The target is Stage V sporulation protein S from Chloroflexota, possibly a single domain of it: MDVIRVASQSDAHALAGAIAAAIRAHLQAEVQAVGPMAVNQASKAIIIAQDCLARDNLRIYCIPRFQQIEIDKEARTAIGFEVAFVEISDENRPNPNGSTP

The starting binder is a nanobody, numbered sequentially along its chain: QVQLQESGGGLVQAGGSLRLSCAASGNIDNYLLRGWYRQAPGKEREFVAGILRGGTTFYADSVKGRFTISRDNAKNTVYLQMNSLKPEDTAVYYCAVLRNSLRSFNEFDAYWGQGTQVTVSS

Structure prediction before any mutation:
Amino acid sequence: MDVIRVASQSDAHALAGAIAAAIRAHLQAEVQAVGPMAVNQASKAIIIAQDCLARDNLRIYCIPRFQQIEIDKEARTAIGFEVAFVEISDENRPNPNGSTP
Amino acid sequence: QVQLQESGGGLVQAGGSLRLSCAASGNIDNYLLRGWYRQAPGKEREFVAGILRGGTTFYADSVKGRFTISRDNAKNTVYLQMNSLKPEDTAVYYCAVLRNSLRSFNEFDAYWGQGTQVTVSS
């Protein structure tokens, strides 16, 4: 499973598509961002991916963590997002018939 | 307590088909996903196909269009129809019932079968 690496100029809509595809193929996505602008784009991408996946009755969530990585032989701190989902419960869904017992 | 029993594995020539079954004992209603993983020698276990409690299906890219997951709720059984098999599909196939889509959480709250060998010869 490949890590989705985010740059400060990354397109949030394209990233969201990659996140949704990873969830559909691997049940989760790993998103990695270095620096505040990349973190902003990663966050936007996760929000947009939620809109896409809600149509499939999925609610995504993420668990952020610090990650140490090496860029140009220097240690850098990235923020990694583990993106996962739960199924929207039938108990929380409006009744499609509108009837009650 | 959930127990899972796989069946239907075996040896098949490339291009052939197999149908795997996974019968669950016990209550799995509170689990997110019923599905199949596989592990080839020297490789990490990988997701193959899954079906959510609500019926949504998921497939790894490598099997999409060739494999079909289904279930029979009355028999508490999940099936994997494997068509157009390739030597690359050779692996031990594990049935799984997973609480969560995150691999790290499933280490503590998932049930796994013992596995069934699928071997695809050229």
């Amino acid at each position: 499973m490949d890590v989705i690496r985010v740059a400060s100029q990354s397109d949030a809509h394209a990233l969201a598509g990659a996140i949704a595809a990873a969830i559909r193929a691997h049940l989760q996505a790993e998103v990695q961002a270095v620096g505040p602008m990349a973190v902003n784009q990663a966050s936007k991408a996760i929000i947009i991916a939620q809109d896409c996946l809600a149509r499939d009755n999925l609610r995504i969530y993420c668990i952020p963590r610090f990650q140490q990585i090496e860029i140009d032989k220097e240690a850098r701190t990235a923020i990694g997002f583990e993106v996962a989902f739960v199924e929207i419960s039938d108990e929380n869904r409006p009744n499609p018939n509108g009837s009650t017992p | 307590q959930v127990q899972l029993q796989e069946s239907g594995g075996g040896l098949v020539q490339a291009g052939g088909s197999l149908r795997l079954s996974c019968a669950a004992s016990g209550n799995i209603d509170n689990y997110l996903l019923r599905g199949w993983y596989r592990q080839a020698p020297g490789k990490e276990r990988e997701f193959v196909a899954g079906i959510l409690r609500g019926g949504t299906t998921f497939y790894a890219d490598s099997v999409k269009g060739r494999f079909t997951i289904s279930r029979d709720n009355a028999k508490n059984t999940v099936y994997l129809q494997m068509n157009s098999l390739k030597p690359e599909d050779t692996a031990v196939y594990y049935c799984a019932v997973l609480r969560n889509s995150l691999r790290s959480f499933n280490e503590f709250d998932a049930y796994w079968g013992q596995g069934t060998q699928v071997t695809v010869s050229s």

Every structure and outcome here comes from a structural model and has not been verified by experiment.

Is the F58W/S101L mutant worth pursuing for binding?

Prediction: No, it binds far worse than the starting design. The binder's F58, in CDR2, rests against target R24, L27, L58 and F85, while S101, in CDR3, hydrogen-bonds to the backbone of target L27 and F85. The mutant has no reliable placement. Tryptophan may crowd the patch, and leucine lacks serine's hydroxyl, but their effects cannot be separated.

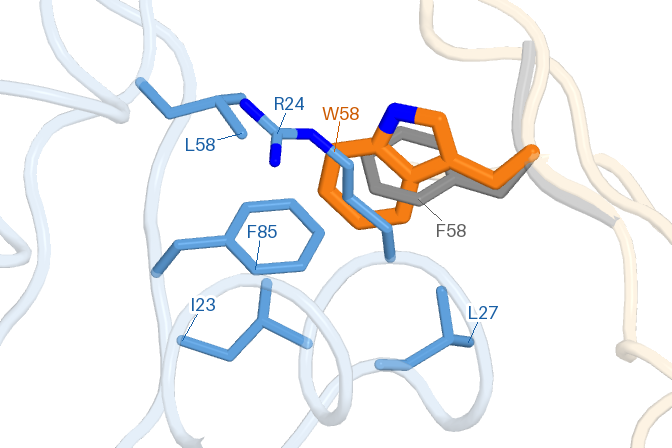
F58W (old side chain gray, new orange) is overlaid on the earlier pose near target R24, L27, L58 and F85 (blue). Only one of the repeated predictions is pictured each time, with dashes for its possible hydrogen bonds; the discussion ignores those that don't recur across predictions.

What would you expect from N106L?

Prediction: Expect much weaker binding. The binder's N106, in CDR3, has no lasting contact with the target, yet with leucine there the complex becomes uncertain. Lost contacts cannot explain this; the change may disturb the loop's shape.

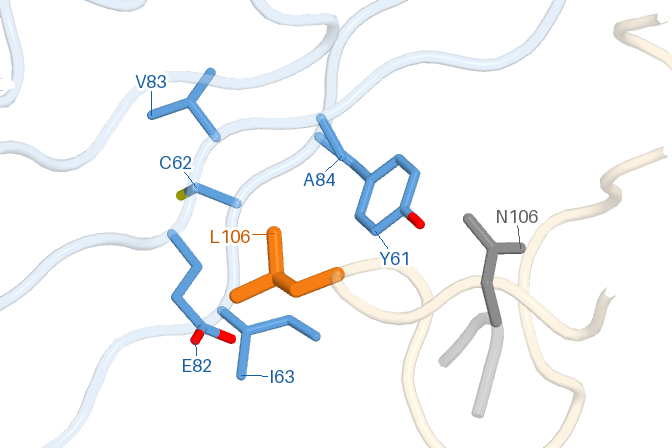
N106L is overlaid on the earlier pose near target Y61, I63, E82 and A84.

Claim: L52F/S101F binds better than the best design so far. Agree or disagree?

Prediction: Disagree; it binds far worse. The binder's L52, in CDR2, lies against target F85 and E87, and the hydroxyl at 101 is again removed. No dependable pose emerges, perhaps because these sites leave little room for aromatic rings.

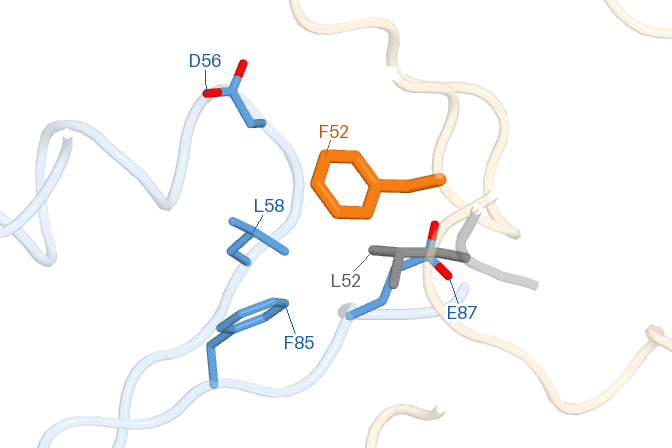
L52F is shown with target D56, L58, F85 and E87.

Is G54Y worth pursuing for binding?

Prediction: Not for binding; it is about unchanged, and is left behind. This CDR2 position keeps its backbone hydrogen bond to target E87, and the tyrosine adds packing on E87 and S89. Binder R53 and T56 also bond to E87, and F58 reaches target I23. However, binder N100 loses its bond to target Y61, and binder L102 leaves target Q28, so gains and losses may cancel.

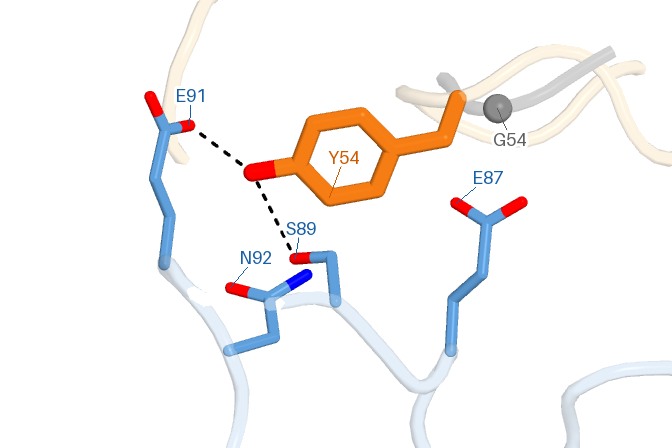
G54Y is shown with target E87, S89, E91 and N92.

How would you expect G54R/F58M/N106L to fare?

Prediction: Expect much weaker binding. The mutant puts a charge beside target E87 and swaps the ring over target L27 and F85 for a flexible chain, but its position on the target is unresolved. N106L does similar harm alone, so this says little about the other two changes.

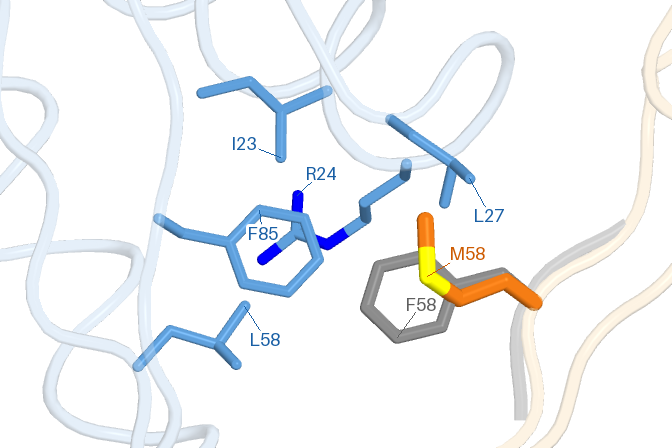
F58M is overlaid on the earlier pose near target R24, L27, L58 and F85.

Claim: L52D improves on the best design so far. Agree or disagree?

Prediction: Disagree; it binds far worse, with no trustworthy pose. Aspartate probably fails to cover target F85 as leucine does, and it would bring a negative charge close to target E87.

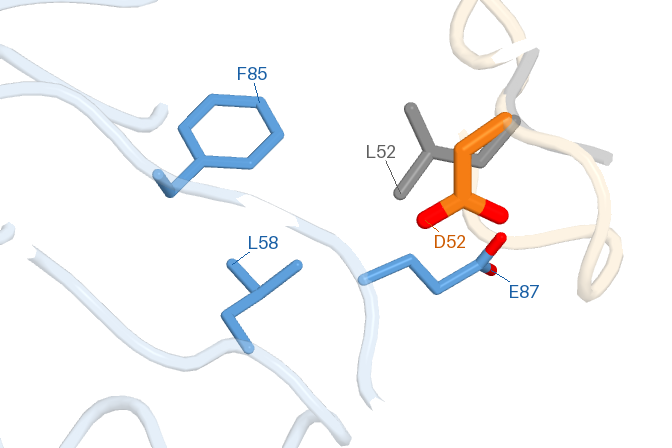
L52D is overlaid on the earlier pose near target L58, F85 and E87.

Does N100K/F105I/N106L deserve pursuing?

Prediction: No, it binds worse. All three changes lie in CDR3, where N100 hydrogen-bonds to target Y61 and F105 leans on target I63. The model cannot place the mutant with confidence. Lysine may forfeit the bond to Y61, but no single change can be blamed.

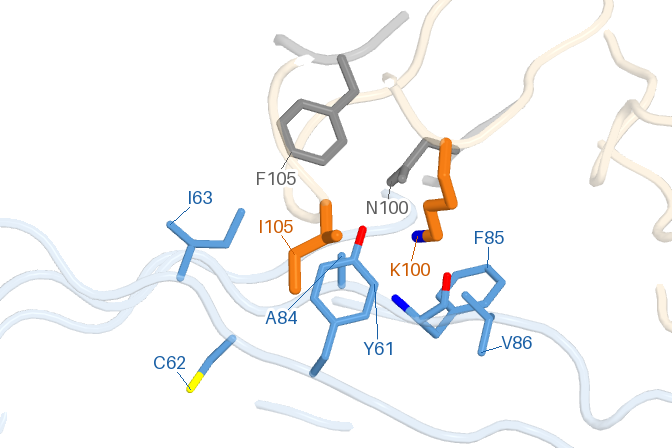
F105I and N100K are overlaid on the earlier pose near target Y61, I63, A84 and F85.

What would you expect if L32F were applied?

Prediction: Expect far weaker binding. The binder's L32, in CDR1, sits against target F85, and phenylalanine leaves the docking uncertain. As both residues are hydrophobic, size or shape is the likely problem.

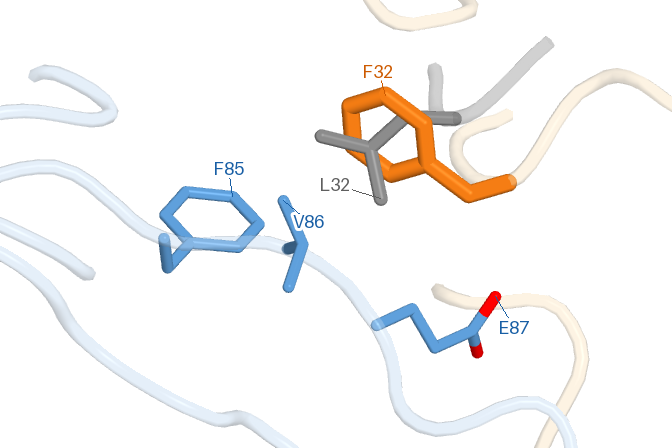
L32F is shown with target F85, V86 and E87.

Claim: L52K/G54K/F105V is the better binder. Agree or disagree?

Prediction: Disagree; it binds much worse and finds no convincing pose. Lysines might seem suited to target E87, but the one at 52 replaces a leucine that also covers target F85. That could be the cost, though the second lysine and the smaller residue facing target I63 may contribute.

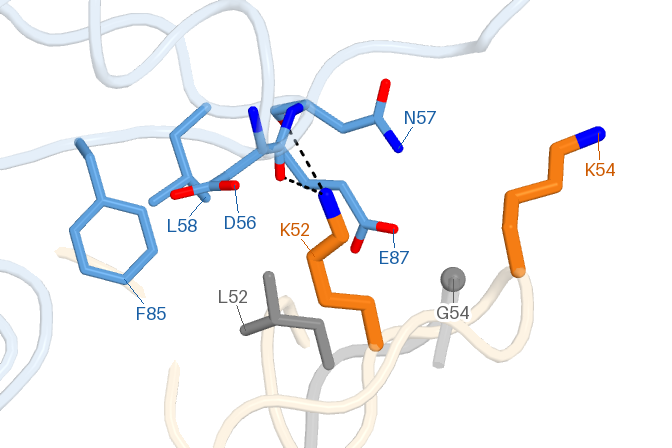
L52K and G54K are shown with target D56, L58, F85 and E87.

Is L33W/L52Y/S101T worth taking further?

Prediction: No, it binds far worse. The binder's L33, in CDR1, touches target L27, while L52 and S101 both meet target F85. Threonine keeps a hydroxyl, but every change adds bulk, and crowding could be why no clear arrangement appears.

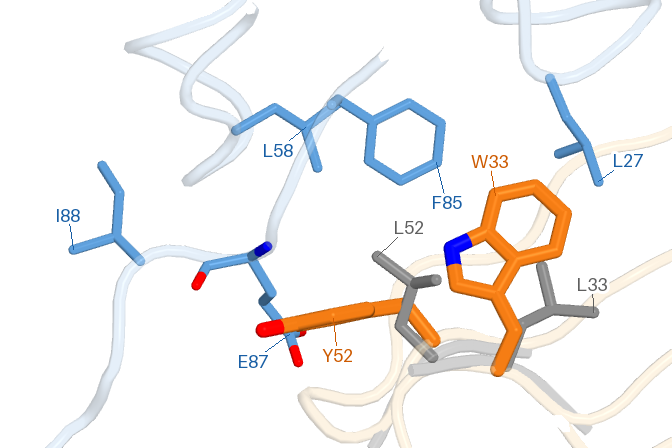
L52Y and L33W are overlaid on the earlier pose near target L27, L58, F85 and E87.

What should happen with L32H/L52N/G54Y?

Prediction: Expect much weaker binding, without a reliable pose. G54Y is tolerated alone, so suspicion falls on the other two changes, which replace the leucines against target F85 with more polar residues.

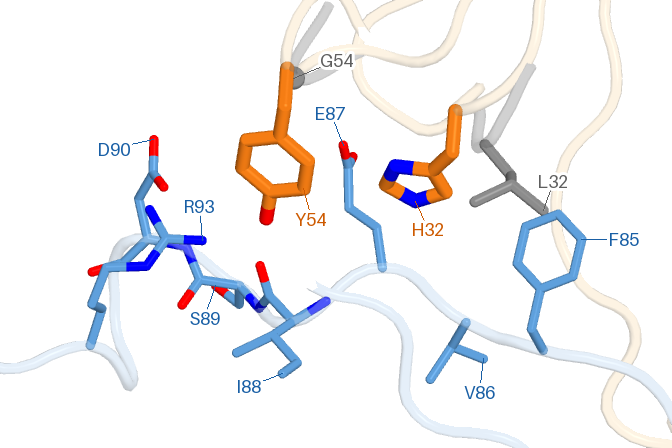
L32H and G54Y are overlaid on the earlier pose near target F85, E87 and S89.

Claim: Y59V binds better than the best design so far. Agree or disagree?

Prediction: Disagree; it binds worse. Tyrosine and valine alike only graze target R24 and A25 from this CDR2 position. Binder F58 gains contact with target I23, and binder L102 loses target Q28. These small rearrangements do not clearly explain the decline.

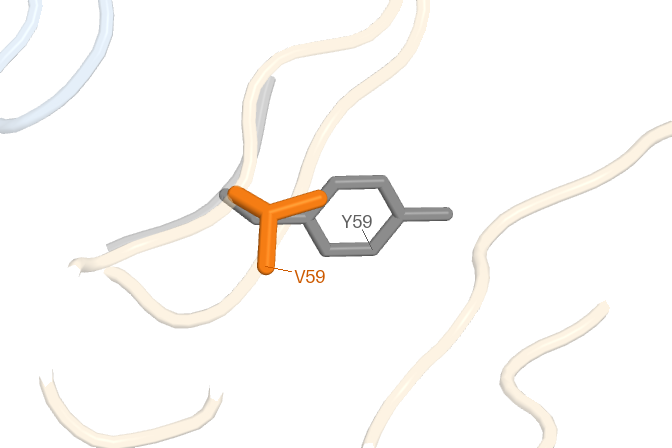
Y59V is shown with no target residue near enough to draw.

Is G54R/L102T worth pursuing?

Prediction: No, it binds worse, and its placement is doubtful. The binder's L102, in CDR3, lies across target Q28, E82 and A84, which the shorter, polar threonine may cover poorly. The part played by arginine beside target E87 cannot be separated out.

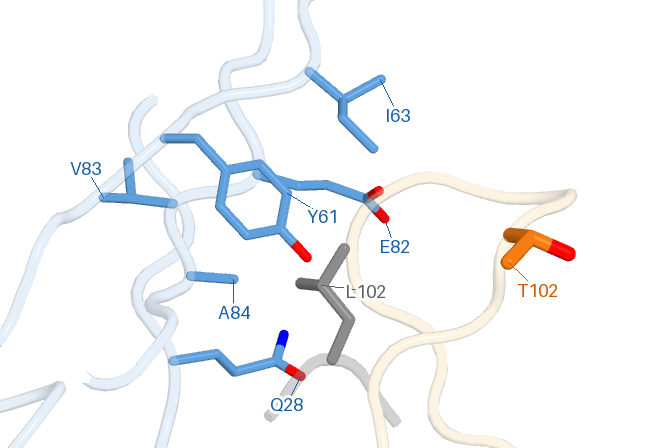
L102T is overlaid on the earlier pose near target Q28, E82 and A84.

What would you expect from F58M/F105I/N106L?

Prediction: Expect stronger binding; all three changes carry forward in what is now the best design so far. The pose shifts. Binder M58 keeps target L27, L58 and F85 but leaves R24. Where F105 touched only target I63, I105 also reaches Y61, E82 and A84. Binder L106 packs against target Q28 and E82 and makes a backbone hydrogen bond to Q28.

Binder G55 and T56 gain hydrogen bonds to target E87, while N100 loses its bond to target Y61 and S101 leaves target L27. Each change has appeared in a losing mutant, so they probably work together to seat the loops differently.

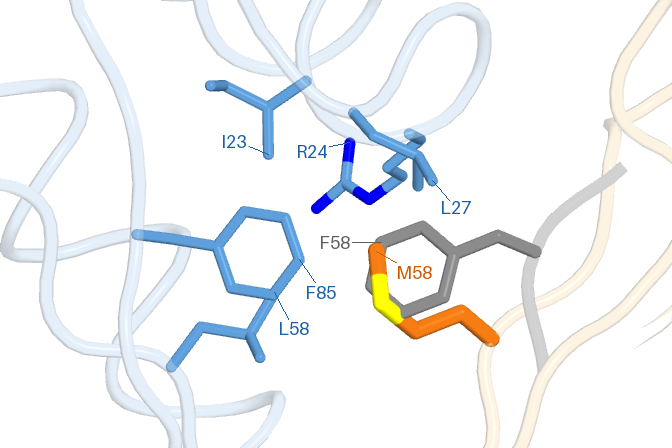
F58M is shown with target R24, L27, L58 and F85.

Claim: adding G54R to the best design so far improves binding. Agree or disagree?

Prediction: Agree, it binds better, and the change is kept. Binder R54 retains the backbone bond to target E87 and adds packing on E87 and S89, while binder I105 gains target C62. A positive side chain plausibly suits this acidic area, although no salt bridge appears.

Context matters, since both earlier mutants carrying G54R lose. This design differs from G54R/F58M/N106L only by F105I, which points to position 105 as decisive in this combination.

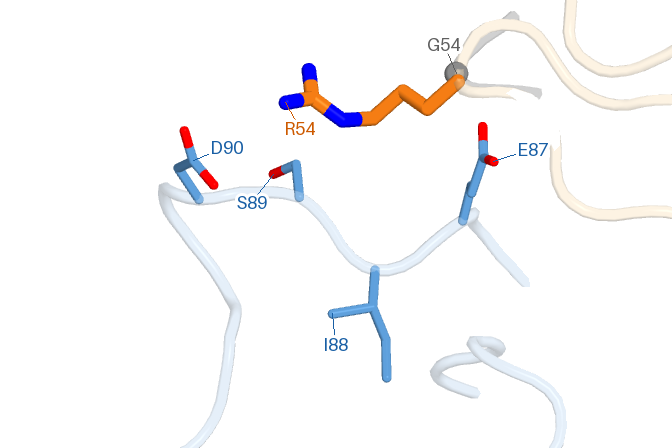
G54R is shown with target E87, I88, S89 and D90.

Is T56R/S104A/I105T worth pursuing?

Prediction: No, it binds far worse. Binder T56, in CDR2, hydrogen-bonds to target N57 and E87, whereas arginine merely brushes target L58. Polar T105 loses the patch spanning target Y61, C62, I63, E82 and A84. In CDR3, S104 skims target E82 and alanine skims I63 instead.

The pose moves, breaking the backbone bonds from binder G55 to target E87 and from L106 to target Q28, and parting M58 from target L58. The losses at 56 and 105 are the likeliest causes, though neither is tested alone.

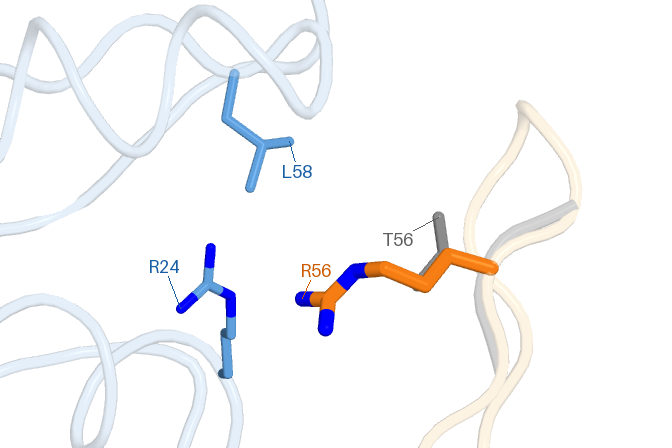
T56R is shown near target R24 and L58, with the old binder overlaid on the new pose.

What would you expect if G55K/I105V were applied?

Prediction: Expect stronger binding, and both changes are kept. Binder K55, in CDR2, preserves the backbone bond to target E87, and its charge may complement that glutamate. V105 gives up target C62 but holds Y61, I63, E82 and A84, and binder S104 gains a hydrogen bond to E82. Valine is close to threonine in size, suggesting that this patch favors a nonpolar side chain. Either change could account for the gain.

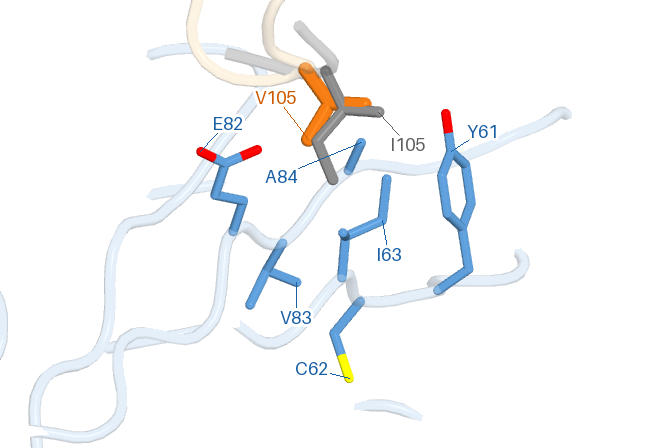
I105V is shown with target Y61, C62, I63, E82 and A84.

The best design overall carries G54R/G55K/F58M/F105V/N106L and is predicted to bind far better than the start, with a confidently modelled interface: QVQLQESGGGLVQAGGSLRLSCAASGNIDNYLLRGWYRQAPGKEREFVAGILRRKTTMYADSVKGRFTISRDNAKNTVYLQMNSLKPEDTAVYYCAVLRNSLRSVLEFDAYWGQGTQVTVSS

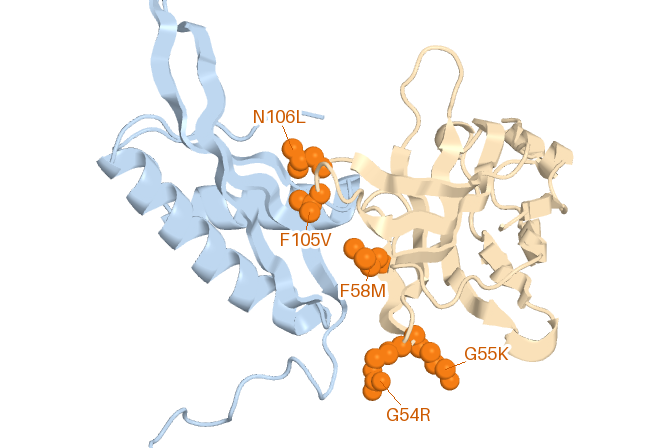
The final complex shows the target in pale blue and the binder in pale orange, with changed side chains as orange spheres.

The predictions favor a binder that covers target L27 and F85 with hydrophobic side chains. Binder L32, L52 and M58 meet F85, while L33, framework F47, M58, L98 and F108 meet L27. Leucine is the safest choice at 32 and 52, where every mutant with an aromatic, polar or charged replacement fares badly.

At target E87, the model favors backbone hydrogen bonds from binder residues 53 to 56, with threonine at 56 also bonding to target N57. Positive side chains suit 54 and 55 in the shifted pose. In CDR3, it favors a compact, branched, nonpolar residue at 105 against target Y61, I63, E82 and A84, leucine at 106 against Q28, E30 and E82, and serine at 104 to bond with E82.

The predictions argue against aromatic bulk in place of the leucines around target F85, against removing Y59 from the starting binder, and against combining arginine at 56 with a polar residue at 105. They also discourage using N106L alone, as its modelled benefit appears only alongside the changes at 58 and 105.